User: A phenylalanine in a loop of the target is surrounded by nanobody side chains. The target is a DUF4387 domain-containing protein from Pseudomonadota.

Target sequence: MTKLGDVVERIRSKNAGPFWITVDIFCGDLEVFNLVRNTVTIPLVLQLTKVPIEALKRFELEDLMVVKFSFHRQEIQGSRGDRDMHGAQIANLFLELNIKVLV

Starting nanobody: QVQLVESGGGLVQAGGSLRLSCAASERLSSFLDMGWFRQAPGKEREFVAAIDFFFDSTDYADSVKGRFTISRDNNKNTISLQMNSLKPEDTAVYYCAARSQEEEGDLDLEFKHWGQGTQVTVSS

Here is the predicted structure of the unmutated complex.
Amino acid sequence: MTKLGDVVERIRSKNAGPFWITVDIFCGDLEVFNLVRNTVTIPLVLQLTKVPIEALKRFELEDLMVVKFSFHRQEIQGSRGDRDMHGAQIANLFLELNIKVLV
Amino acid sequence: QVQLVESGGGLVQAGGSLRLSCAASERLSSFLDMGWFRQAPGKEREFVAAIDFFFDSTDYADSVKGRFTISRDNNKNTISLQMNSLKPEDTAVYYCAARSQEEEGDLDLEFKHWGQGTQVTVSS
Repeated sequence: MTKLGDVVERIRSKNAGPFWITVDIFCGDLEVFNLVRNTVTIPLVLQLTKVPIEALKRFELEDLMVVKFSFHRQEIQGSRGDRDMHGAQIANLFLELNIKVLV
Repeated sequence: QVQLVESGGGLVQAGGSLRLSCAASERLSSFLDMGWFRQAPGKEREFVAAIDFFFDSTDYADSVKGRFTISRDNNKNTISLQMNSLKPEDTAVYYCAARSQEEEGDLDLEFKHWGQGTQVTVSS
């Protein structure tokens, strides 16, 4: 088991308008991108973040080697309204996420 | 191609009301959210209000909270901004803006679609 933050180039969270927070996983190269796209799945992220499925979107941006998740702020646990602390907390959850490097 | 058209701007005395409307060229369900921004001469464009189409959440700038109400009409593909208790400092060009669901797949975090703007002038 390996921490996601130790495998990827970086993980960043940002506001996406007033209602969404995005988490971008910059993989750095295609091998890491394929690892992340196959291991950091919607079910895993739902379990990690405790958000309902309709409040989560997942994107694979292969040109950029990025796996991206978008979260609706209203459905993020313990939060109502806009606070940058929630974005940083979500990014930290991803950094510490344990993944299998091999199947 | 998304088109947004604002209407309802005008001249009003302080304490008065106006209702702005924004007509979208697509169904509102094709967007993540829409909102209103405003820009006074010589100032940066600022957020006014927004509405989320997934959960019907609303958000307002502190300066307009309690005076302005954003709403939507899915049948007319419009959002509206009811502006009450208007003050001279509310004078600005008001812009409608939207983000489509398809565009969230980019790293760009800003609203991509903008209307032409409608002038609101509040006189004493």

How should I read this interface?

Advisor: That residue is target Phe19, flanked by Pro18 and Trp20. All structures and outcomes here come from computed predictions of the interface, not from measurements. Numbering runs sequentially along each chain, with no antibody scheme. Mutations are always in the nanobody, each made on the best sequence so far, the working design.

User: Leu32 in CDR1 touches target Trp20, and Arg99 in CDR3 hydrogen-bonds to the backbone of target Ala16. Should Leu32→Val + Arg99→Glu be avoided?

Advisor: Yes, predicted binding drops. The variant has no reliable placement on the target, and neither mutation can be blamed alone.

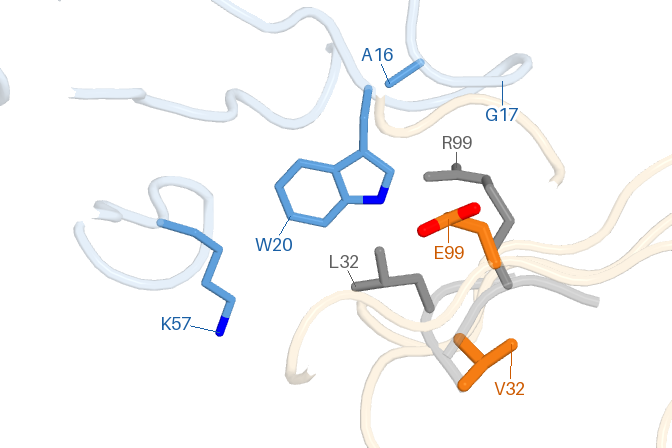
Leu32→Val + Arg99→Glu near target Ala16, Trp20 and Lys57, with old side chains gray, new ones orange and target residues blue. Each close-up shows one of several predicted models, with close polar atoms joined by dashes; a bond that most other predictions lack is treated as absent in the text.

User: With Arg99→Met alone replacing that hydrogen-bonding arginine, is the variant a tighter or a looser binder?

Advisor: Tighter in the prediction, and it becomes the working design. Met99 rests against target Ala16, suggesting this spot suits a nonpolar chain. Binder Asp33 and Leu109 gain contacts with target Trp20, and binder Leu107 gains a backbone hydrogen bond to target Lys68.

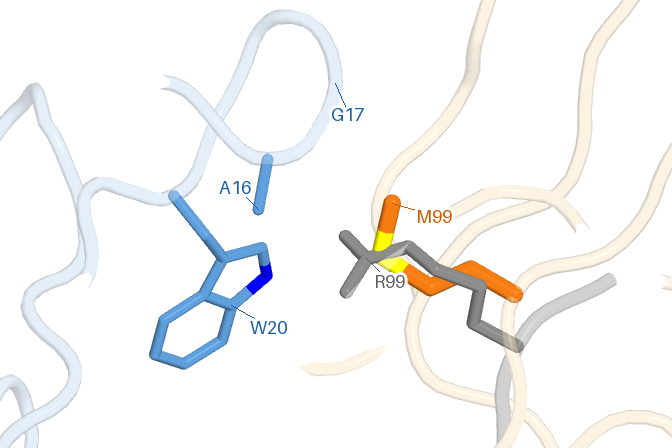
Arg99→Met beside target Ala16, Gly17 and Trp20.

User: Ser57 in CDR2 touches target Phe19 and hydrogen-bonds to target Gln74. Is complex formation favoured or disfavoured by Ser57→Gly?

Advisor: Neither; modelled formation is about the same, so Ser57 stays. Glycine only grazes target Phe19, but new contacts, including a salt bridge from binder Asp59 to target Arg80, may compensate.

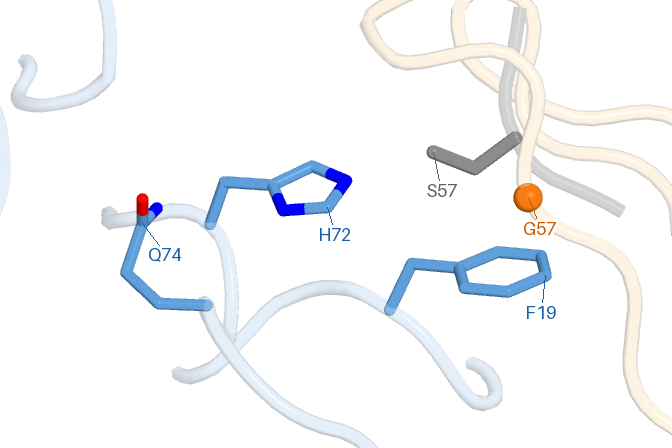
Ser57→Gly beside target Phe19, His72 and Gln74.

User: Asp59 in CDR2 lies against target Pro18 and Phe19, while the backbone of Asp106 in CDR3 hydrogen-bonds to target Lys68. Should I avoid Asp59→Pro + Asp106→Gly?

Advisor: Yes, predicted binding falls sharply, and no dependable complex emerges. Proline restricts a backbone and glycine loosens one, so either could disturb the binding surface.

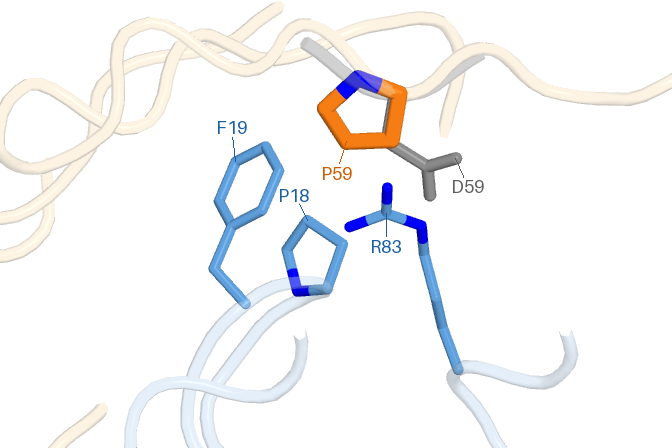
Asp59→Pro near target Pro18, Phe19 and Arg83, with the variant laid onto the earlier design's pose.

User: Asp33 in CDR1 touches target Phe19 and hydrogen-bonds to target Trp20; Thr58 in CDR2 just brushes that phenylalanine. Does Asp33→Trp + Thr58→Met bind more tightly or loosely?

Advisor: Far more loosely, by prediction, with no trustworthy pose. Tryptophan may crowd the target loop, though its effect cannot be separated from methionine's.

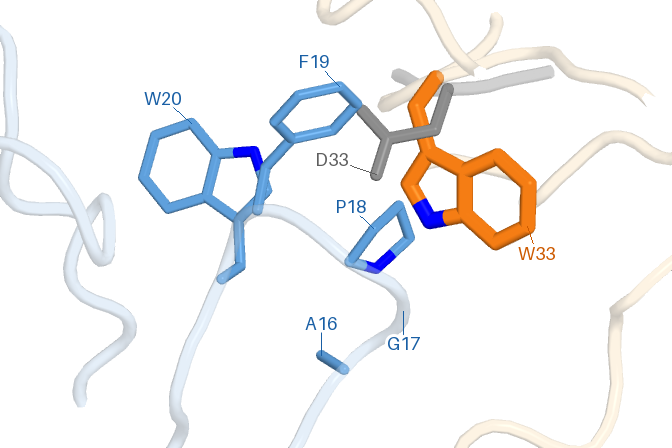
Asp33→Trp beside target Pro18, Phe19 and Trp20.

User: Ala50 in CDR2 sits against target Pro18 and Phe19. Does Ala50→Ile favour or disfavour the complex?

Advisor: The modelled complex is strongly disfavoured, and its geometry becomes uncertain. There is probably room for a methyl group here but not for a larger, branched chain.

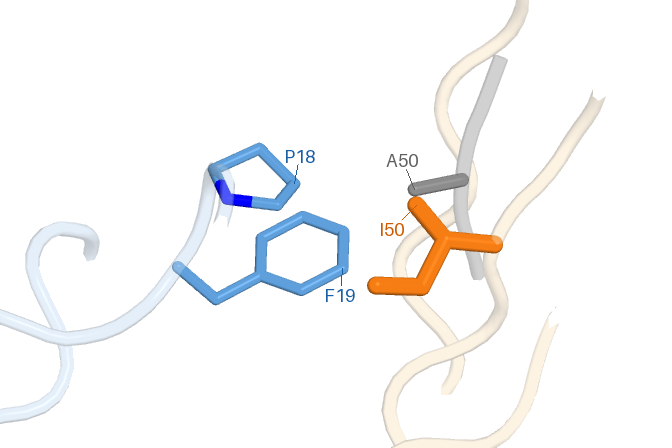
Ala50→Ile beside target Pro18 and Phe19.

User: Asp52 in CDR2 contacts target Phe19 and His72, hydrogen-bonding to target Trp20 and His72. Should Asp52→Ser be avoided?

Advisor: No, it boosts predicted binding and joins the working design. Ser52 keeps those contacts except the bond to target Trp20. A small neutral hydroxyl may be easier to bury here than a carboxylate.

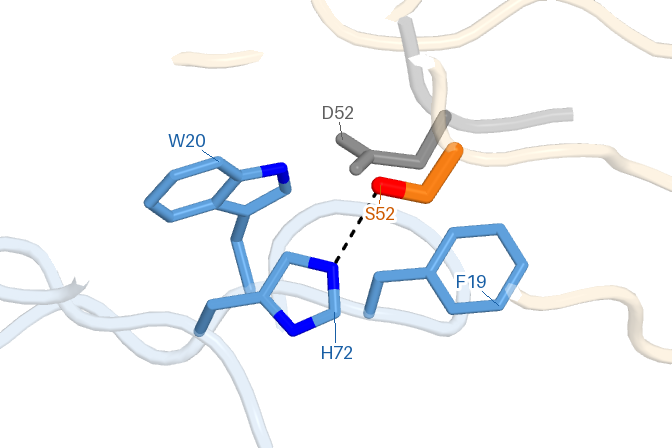
Asp52→Ser beside target Phe19, Trp20 and His72.

User: Phe55 in CDR2 leans on target Ala55 and His72. Is the Phe55→Arg variant tighter or looser than the working design?

Advisor: Neither; expected affinity roughly matches, and Phe55 stays. Arg55 finds no lasting partner on the target, so the contacts do not explain why it is tolerated.

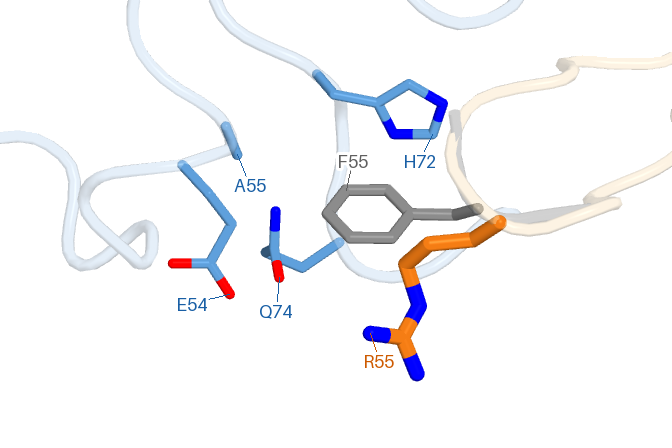
Phe55→Arg near target Glu54, Ala55 and His72.

User: Glu102 in CDR3 touches target Phe59, forms a salt bridge with target Lys68 and hydrogen-bonds to target Ser70. Is complex formation favoured or disfavoured by Glu102→Ala?

Advisor: Disfavoured, as computed. Alanine still touches target Phe59 but loses both polar interactions, and binder Leu109 leaves target Thr22. Any of these losses may contribute.

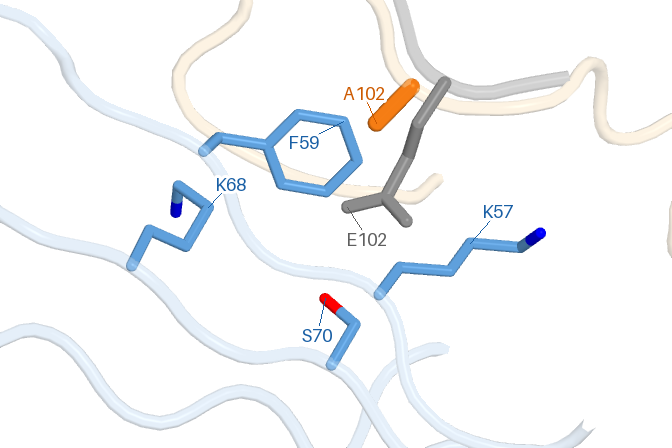
Glu102→Ala beside target Phe59, Lys68 and Ser70.

User: Phe54 in CDR2 contacts target Trp20, Glu54 and His72, while Glu104 in CDR3 skims target Phe59 and Glu60. Is Phe54→Ile + Glu104→Ala one to avoid?

Advisor: No, predicted binding improves, and both mutations are carried forward. Ile54 keeps target Glu54 and His72, and Ala104 settles against target Phe59. Removing a charge near target Glu60 may help, but neither mutation can be credited alone. Binder Glu102 loses its contacts with target Phe59, Lys68 and Ser70, so these appear dispensable in this variant.

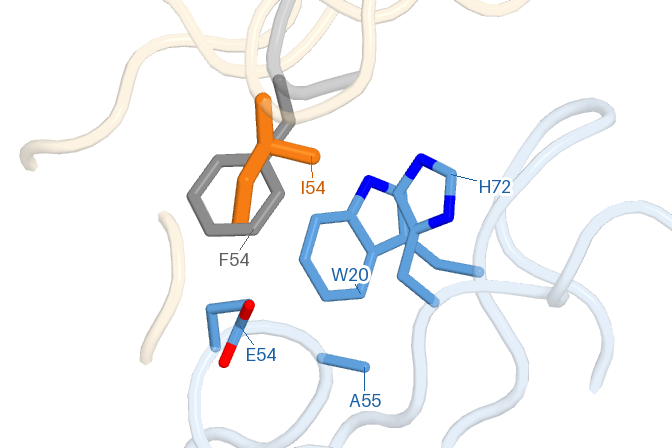
Phe54→Ile beside target Trp20, Glu54 and His72.

User: Binder Asp59 still meets target Pro18 and Phe19. Does Asp59→Phe make a tighter or a looser binder?

Advisor: Neither; computed affinity is about level, so Asp59 remains. The ring keeps those contacts and also reaches target Ile76 and Arg83, which suggests extra contact here brings little net benefit.

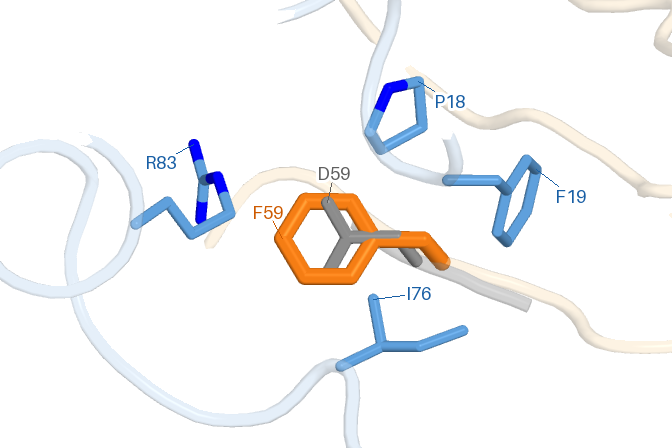
Asp59→Phe among target Pro18, Phe19, Ile76 and Arg83.

User: Binder Phe55 now touches target Glu54, Ala55 and His72. Is the complex favoured or disfavoured by Phe55→Val?

Advisor: Disfavoured in the prediction. Valine retains only target His72, while binder Met99 and Leu109 lose target Ala16 and Trp20, respectively. Since arginine is tolerated in an earlier design without steady contacts, these wider shifts may matter more than the missing ring.

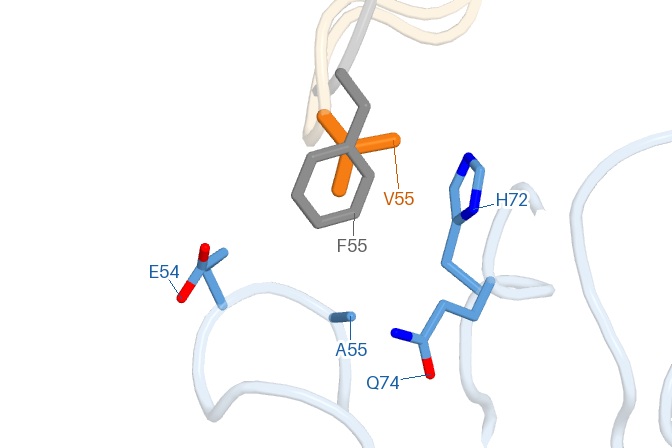
Phe55→Val near target Glu54, Ala55 and His72.

User: Leu107 in CDR3 nestles among target Phe26, Leu61 and Leu64, its backbone hydrogen-bonded to target Lys68. Should Leu107→Met be avoided?

Advisor: Yes, expected binding weakens. Methionine keeps the backbone bond but touches only Leu61 of that target patch. Leucine's branched shape probably fills it better.

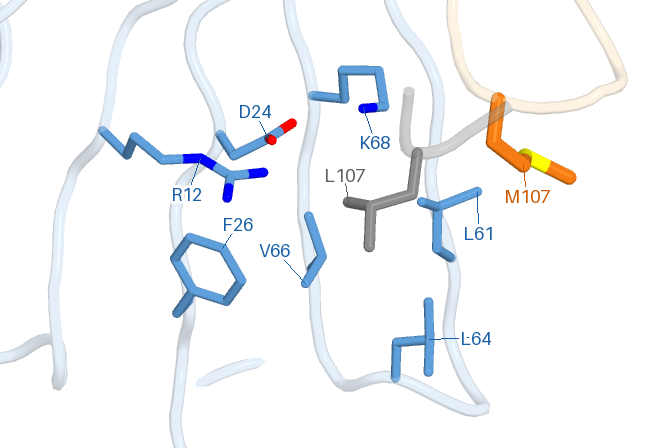
Leu107→Met among target Phe26, Leu61, Leu64 and Lys68.

User: Back at binder Asp59, against target Pro18 and Phe19, is Asp59→Ser tighter or looser?

Advisor: Neither; predicted affinity is similar, and the working design stands. Serine keeps both contacts, as phenylalanine does, so they seem to need no particular size or charge.

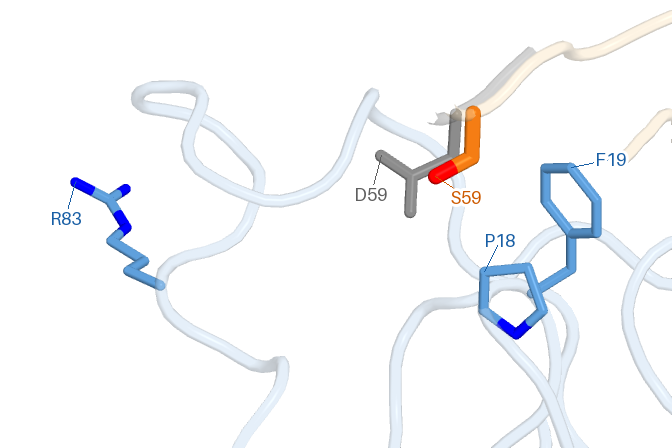
Asp59→Ser near target Pro18, Phe19 and Arg83.

User: Leu107→Ala shortens the side chain that meets target Phe26, Leu61 and Leu64. Is complex formation favoured or disfavoured?

Advisor: Disfavoured, as modelled. Ala107 touches target Phe59 instead, losing the patch and the backbone bond to target Lys68. Together with methionine, this suggests that both reach and shape matter.

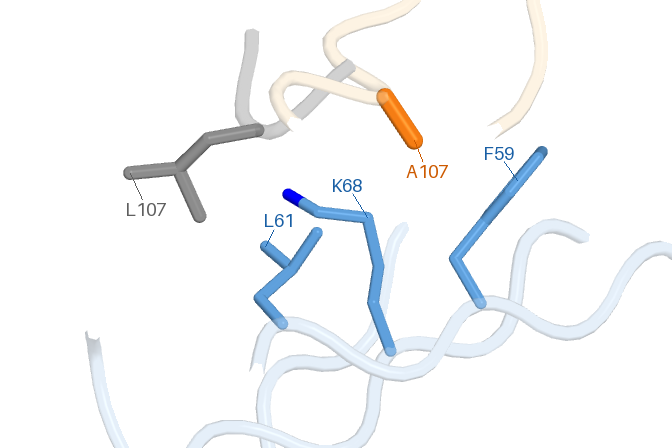
Leu107→Ala near target Phe59, Leu61 and Lys68, with the old binder laid onto the new pose.

User: Should I avoid Phe55→Ile, which replaces the ring lying against target Glu54, Ala55 and His72?

Advisor: Yes, computed binding drops. Isoleucine holds only target His72, and binder Leu107 loses target Leu61 and Leu64. Like valine, and unlike arginine, it branches close to the backbone, which may shift how the nanobody sits.

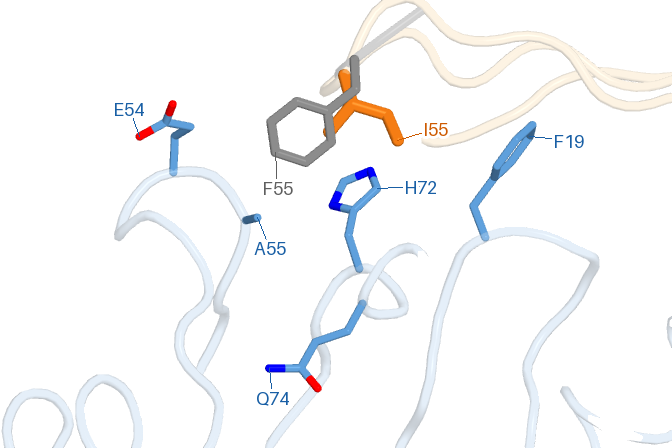
Phe55→Ile near target Glu54, Ala55 and His72.

User: Binder Asp33 touches target Phe19 and hydrogen-bonds to target Trp20. Is the Asp33→Pro variant tighter or looser?

Advisor: Looser, by prediction. Proline still meets target Phe19 but loses the hydrogen bond, while binder Ala50 and Leu109 part from target Pro18 and Trp20, respectively. Aspartate's bond may help align this region, or proline may strain the backbone.

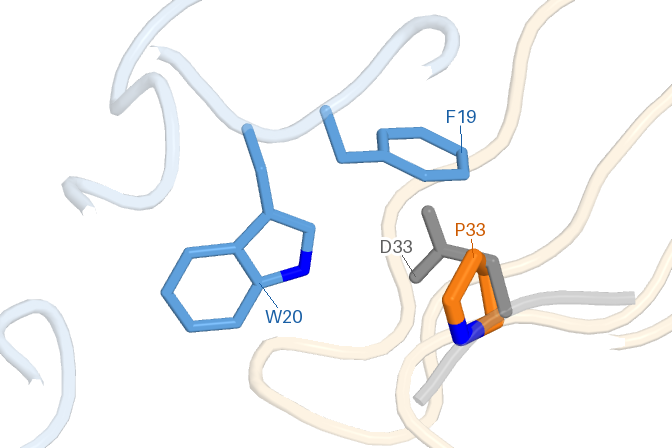
Asp33→Pro beside target Phe19 and Trp20.

User: Binder Ile54 rests on target Glu54 and His72. Does Ile54→Lys favour or disfavour the complex?

Advisor: It disfavours the predicted complex. Lysine touches target Glu54 and hydrogen-bonds to its backbone, but loses target His72. Binder Glu102 regains its earlier contacts without rescuing the variant. A nonpolar chain beside the histidine seems preferable.

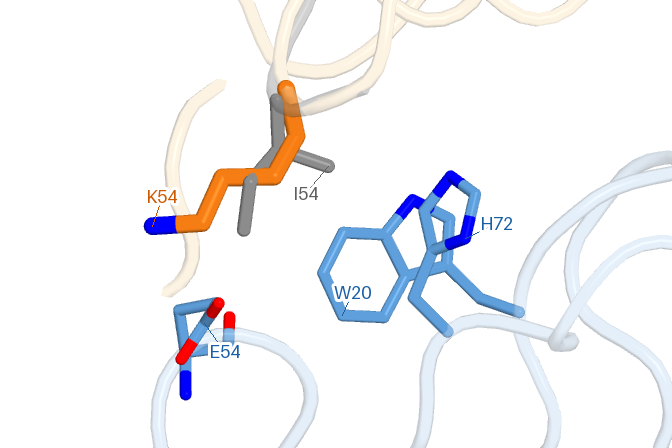
Ile54→Lys beside target Trp20, Glu54 and His72.

User: Which design comes out best overall?

Advisor: The one carrying Asp52→Ser + Phe54→Ile + Arg99→Met + Glu104→Ala. It is predicted to bind far better than the start, with a confidently modelled interface.

Final nanobody: QVQLVESGGGLVQAGGSLRLSCAASERLSSFLDMGWFRQAPGKEREFVAAISFIFDSTDYADSVKGRFTISRDNNKNTISLQMNSLKPEDTAVYYCAAMSQEEAGDLDLEFKHWGQGTQVTVSS

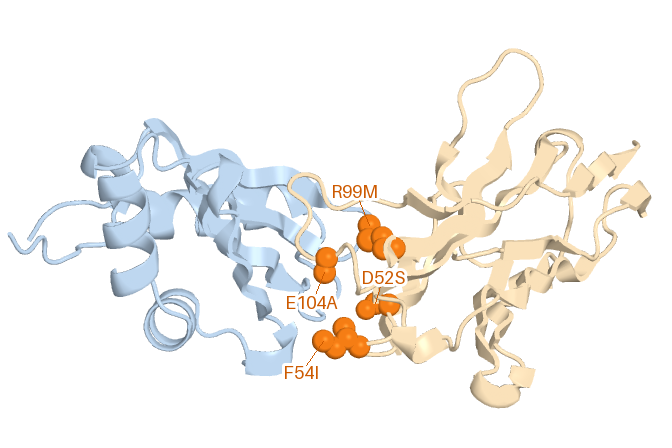
The whole final complex, with the target pale blue, the binder pale orange and side chains that differ from the start as orange spheres.

User: What does this target want from a binder?

Advisor: The predictions favour a close fit around target Pro18, Phe19 and Trp20. On the binder, that means a tiny Ala50, a hydrogen-bond acceptor at Asp33 and a small neutral Ser52 bonding to target His72. They also favour nonpolar side chains nearby: binder Met99 on target Ala16, binder Ile54 on target His72, and binder Leu107 in the patch of target Phe26, Leu61 and Leu64. Ile54 and Ala104 are supported as an improvement only together.

Binder Asp108 forms salt bridges with target Arg12 and Lys14, and binder Phe47, Leu109 and Phe111 add nonpolar contacts, though no variant tests these positions. Binder position 57 tolerates glycine, and position 59 serine or phenylalanine.

The predictions argue against bulk at binder position 50, proline at 33, lysine at 54, valine or isoleucine at 55, alanine at 102, and methionine or alanine at 107.